User: The target is a nucleotidyltransferase substrate binding protein like protein from Gammaproteobacteria: MTRFLNKLATIDRCLKRIREVYDLAKEQFDTDYTSQDSIILNLQRACEASIDAVNILNKQHNTGIPQSSRDSFELLKKAGLISSPLALNLQKMVGLRNVAVHDYQTLNLEIVKHVVENKLSDFEDFIASVKELEA

The starting design is a 79-residue minibinder: QSILELAKNPEDSVDVLAALYFKRFRKKYGPGSSSLVSRQDYSDFFSWLSEEPLKSILQYIVDNGLDEDFTESDLFEDQ

Where do they meet?

Reply: On a mostly helical target surface. The binder's third helix lays Phe45 and Trp48 against a hydrophobic patch around target Leu96, while its Asp41 and Asp44 form salt bridges with target Arg70. Other binder residues meet target His102, Thr106 and His114. All structures and binding effects here are computed, not measured.

User: What does Leu49Tyr do to the binder?

Reply: It gives a much poorer predicted binder. Leu49, in the loop after helix 3, rests against target His114. The mutant has no reliable pose, so a poor fit of the larger, more polar ring is only an inference.

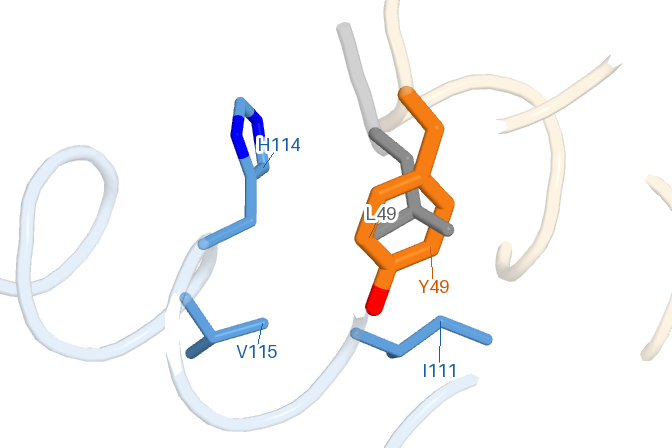
Leu49Tyr near target Ile111, His114 and Val115, with the old side chain gray, the new orange and the target's residues blue. The close-ups each come from a single predicted structure, whose polar contacts are dashed; only those that persist from model to model count as bonds in the text.

User: And Asp44Thr?

Reply: It is computed to be unfavorable. The salt bridge to target Arg70 becomes a hydrogen bond, and binder Ser50 loses its backbone hydrogen bond to target His114. A neutral hydroxyl probably suits arginine less than a carboxylate does.

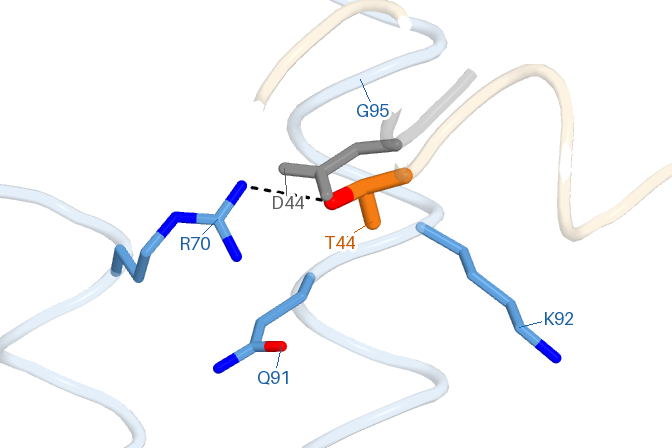
Asp44Thr with target Arg70, Gln91 and Lys92.

User: What about Pro53Val, in helix 4?

Reply: This mutant is a better predicted binder and becomes the working design. Both side chains touch target His114, so the contacts leave the gain unexplained. Valine may suit the helix better by restoring a backbone NH.

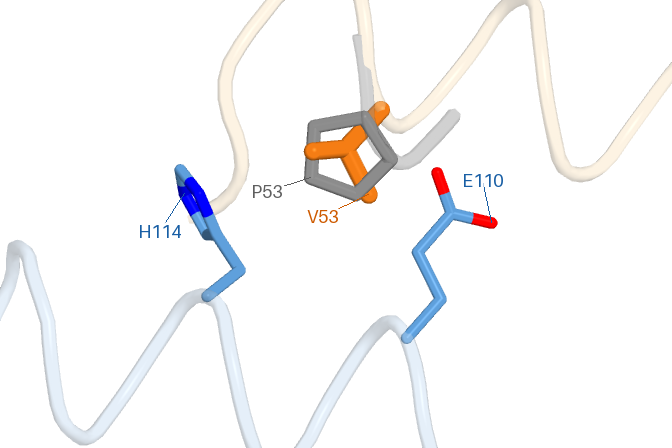
Pro53Val beside target Glu110 and His114.

User: Gln40Glu, in helix 3?

Reply: It is predicted to be neutral, so Gln40 stays. Glutamine only grazes target Arg70, whereas glutamate forms a salt bridge. With two acidic partners already, that arginine may gain little from another.

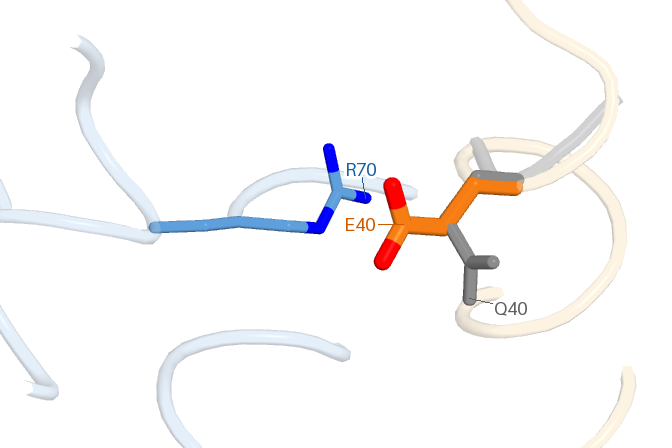
Gln40Glu beside target Arg70.

User: How does Tyr21Leu fare in helix 1?

Reply: The mutant is less likely to bind, by the model. Tyrosine lies against target Thr106, which the shorter leucine hardly reaches. Packing on target Val99, Asp103 and Val115 is also lost elsewhere, suggesting that the ring helps seat the binder.

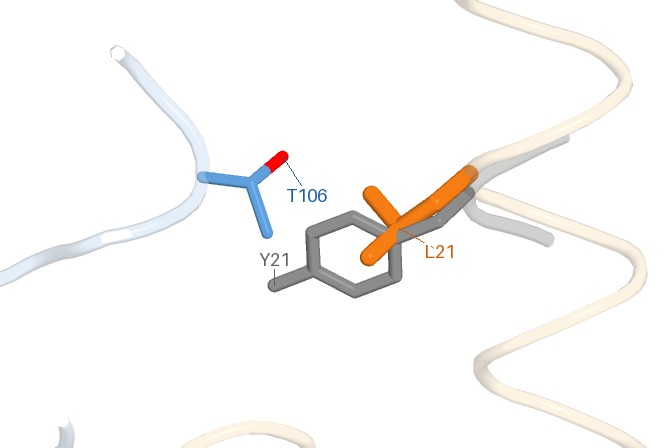
Tyr21Leu beside target Thr106.

User: And Leu49Phe?

Reply: It is predicted to be strongly deleterious. Leucine touches target Ile111 and His114 in the working design; phenylalanine trades Ile111 for Val115. Binder Ser50 and Ser56 lose their hydrogen bonds to target His114 and Glu110. As with tyrosine, a ring may be too bulky here.

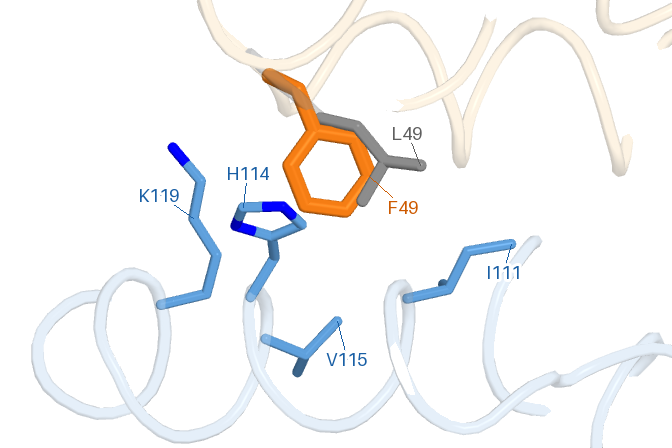
Leu49Phe among target Ile111, His114, Val115 and Lys119.

User: What happens with Val37Leu + Trp48Glu?

Reply: The pair is computed to be highly unfavorable, and the mutant cannot be placed with confidence. Val37, in a loop, touches target His102, while Trp48 covers target Leu96, Val115 and Phe123. Burying a charge there is a plausible cause, but the replacements are not separated.

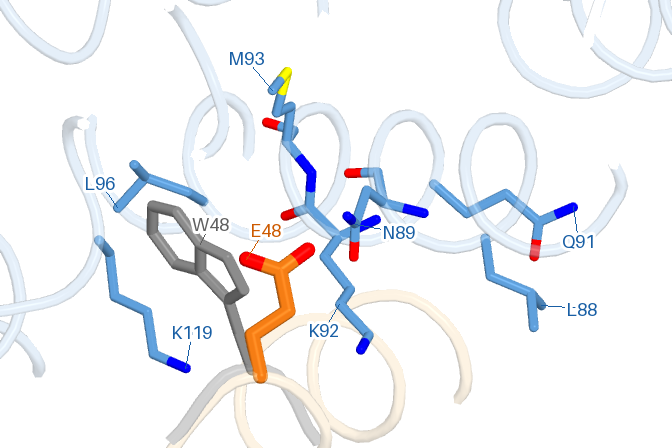
Trp48Glu, laid onto the earlier design's pose, near target Lys92, Met93, Leu96 and Lys119.

User: Asp44Gln?

Reply: The result is a poorer predicted binder. Glutamine hydrogen-bonds to target Gln91 but gives up the salt bridge to Arg70, again suggesting that the charge matters.

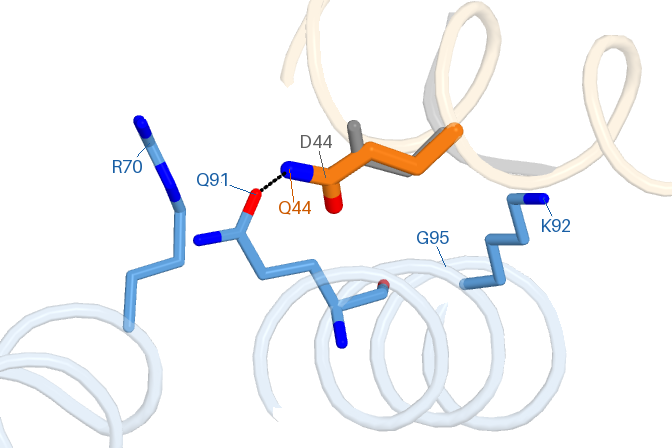
Asp44Gln with target Arg70, Gln91 and Lys92.

User: What does Asp41Asn do?

Reply: It is predicted to be deleterious. Asparagine still touches target Asn98, but loses the hydrogen bond to it and the salt bridge to target Arg70. New packing elsewhere apparently does not compensate.

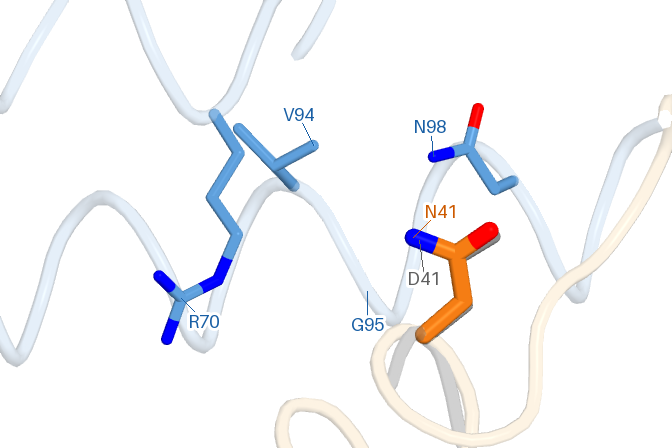
Asp41Asn near target Arg70 and Asn98.

User: And Ser47Ala, further along helix 3?

Reply: It is computed to be neutral, and Ser47 stays. Either side chain merely brushes target Lys92, so the hydroxyl seems to contribute little.

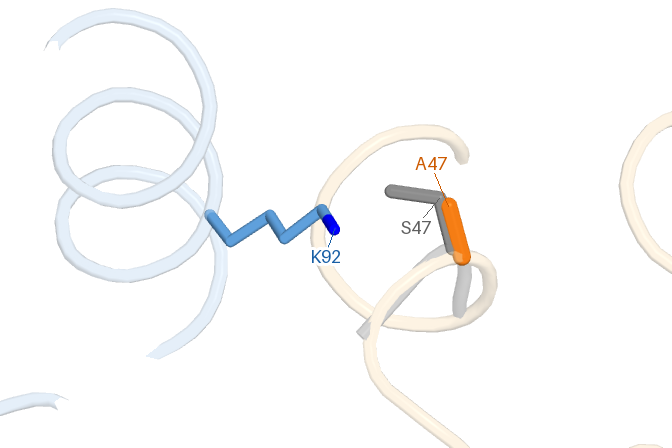
Ser47Ala beside target Lys92.

User: How about Phe45Leu?

Reply: This replacement is predicted to be beneficial and joins the working design. Leucine keeps the ring's contacts with target Leu96 and Val99, but not Gly95, Leu107 or Ile111. Binder Gln40, Asp44 and Trp48 gain packing on target Arg70, Lys92 and Met93, respectively, although binder Asp41 loses its salt bridge. A smaller hydrophobic side chain may let the helix settle better.

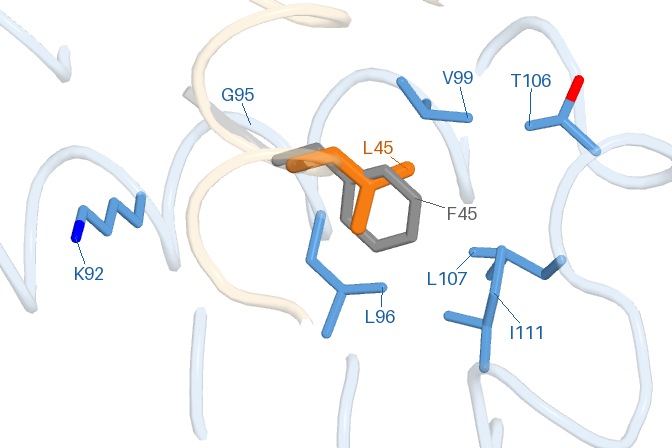
Phe45Leu among target Leu96, Val99, Leu107 and Ile111.

User: What about Arg39Lys + Trp48Leu?

Reply: The mutant is more likely to bind, by the model, and both replacements carry forward. Position 39, in helix 3, makes no lasting target contact either way. Leu48 keeps target Lys92, Met93, Leu96 and Lys119, gives up Val115, Phe123 and Asp122, and makes its backbone hydrogen bond to His114 instead of Lys119. Binder Leu45 now reaches target Leu107. A snugger fit at 48 is plausible, but neither replacement can be credited alone.

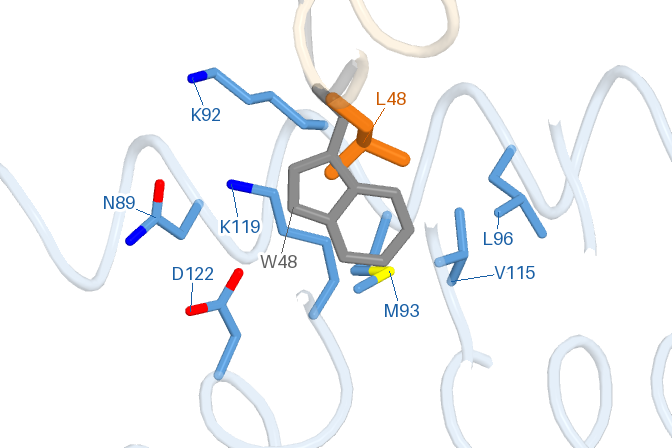
Trp48Leu among target Lys92, Met93, Leu96 and Lys119.

User: Leu36Ala + Asp44Thr?

Reply: That is a far poorer predicted binder, with no dependable pose. Leu36, in helix 2, leans on target His102, and Asp44 pairs with target Arg70. Trimming one and neutralizing the other may weaken two anchors at once.

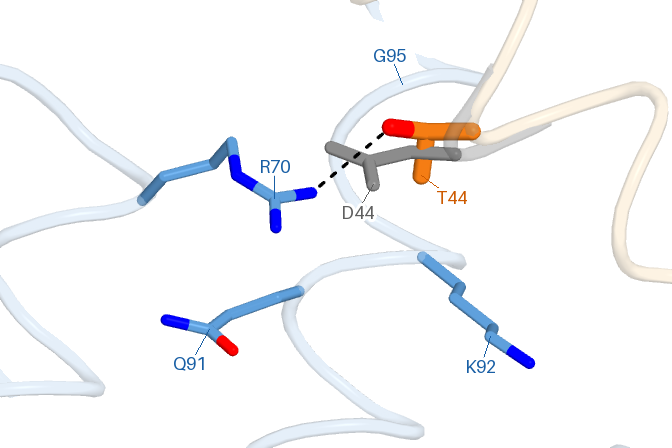
Asp44Thr from the double mutant, near target Arg70, Gln91 and Lys92.

User: And Asp41Asn + Asp44Gln?

Reply: Together they are computed to be very unfavorable. Asn41 keeps the hydrogen bond to target Asn98, and Gln44 bonds to the target backbone at Gln91 and Gly95. However, the salt bridge to target Arg70 is gone, as is binder Ser50's bond to target His114. Neutral hydrogen bonds seem a poor substitute for the charge pair.

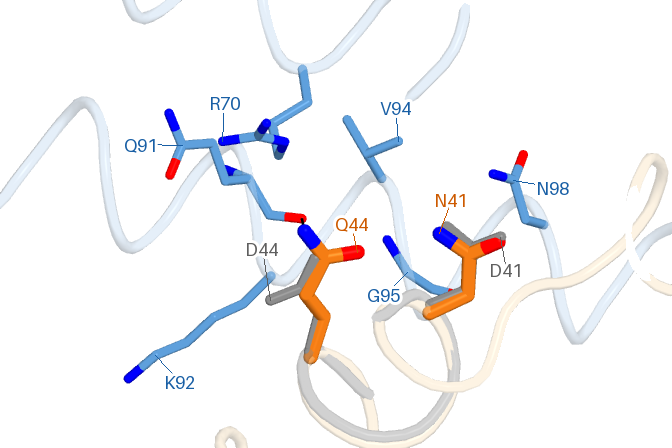
Asp41Asn + Asp44Gln with target Arg70, Gln91, Gly95 and Asn98.

User: What does Asp44Trp do?

Reply: It makes the design less likely to bind, by the model. Tryptophan lies against target Arg70, Gln91 and Lys92 without pairing charges. Binder Asp41 regains its salt bridge to Arg70, perhaps softening the loss, but binder Ser50 loses its bond to target His114.

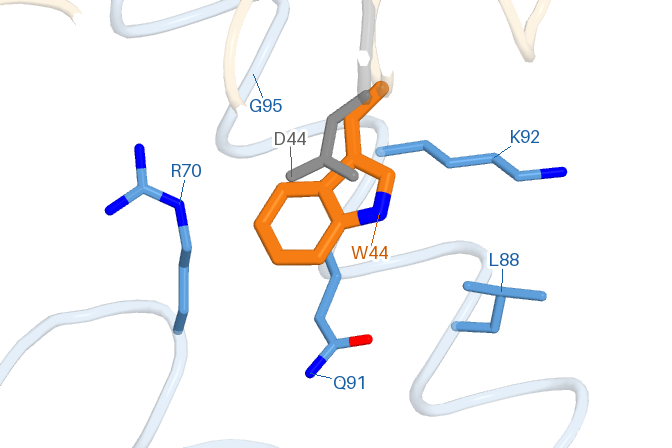
Asp44Trp near target Arg70, Gln91 and Lys92.

User: And Leu48Phe?

Reply: This is predicted to be strongly deleterious. The ring adds contacts with target Ile111 and Val115, yet binder residues 48 and 50 both lose their backbone hydrogen bonds to target His114. Its shape may displace the adjoining loop; size alone is an incomplete explanation, since tryptophan allows the Ser50 bond.

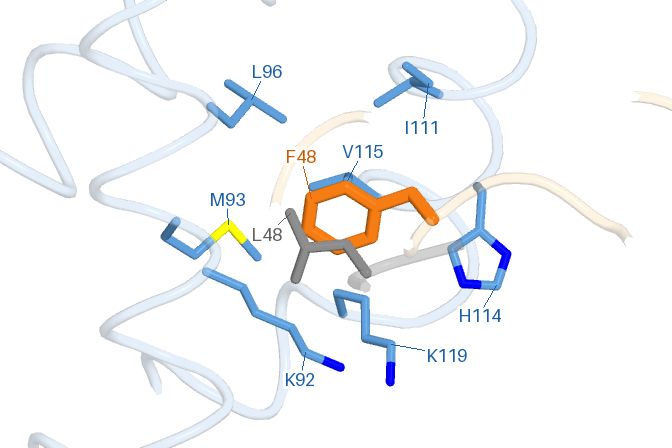
Leu48Phe among target Leu96, Ile111, His114 and Val115.

User: Which design is best overall?

Reply: The one carrying Arg39Lys + Phe45Leu + Trp48Leu + Pro53Val, a far better predicted binder than the start, with a confidently modelled interface: QSILELAKNPEDSVDVLAALYFKRFRKKYGPGSSSLVSKQDYSDLFSLLSEEVLKSILQYIVDNGLDEDFTESDLFEDQ

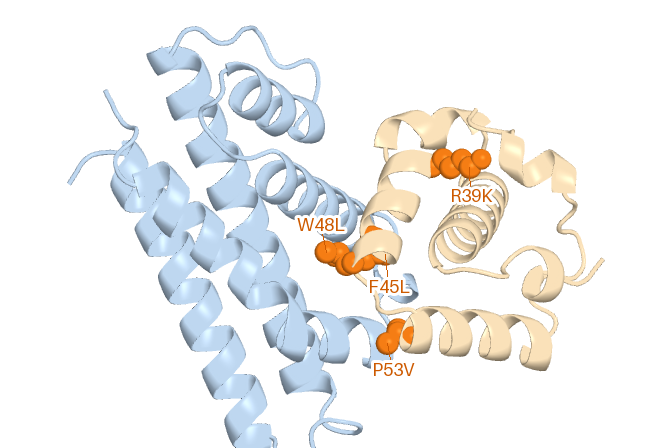
The final complex, target pale blue and binder pale orange, with side chains that differ from the start as orange spheres.

User: What does this target want from a binder?

Reply: The predictions favor leucines at binder positions 45, 48 and 49, covering target Met93, Leu96, Val99 and Ile111, with valine at 53 beside target His114 and the backbone hydrogen bonds to that histidine intact. They favor aspartate at 44 for target Arg70, aspartate at 41 for target Asn98, and tyrosine over leucine at 21 for target Thr106. Binder positions 40 and 47 appear more tolerant.

They argue against aromatic rings at 49, phenylalanine at 48 and neutralizing either aspartate. Glutamate at 48 and alanine at 36 are also suspect, though seen only in double mutants. Extra contacts alone do not make a better predicted binder.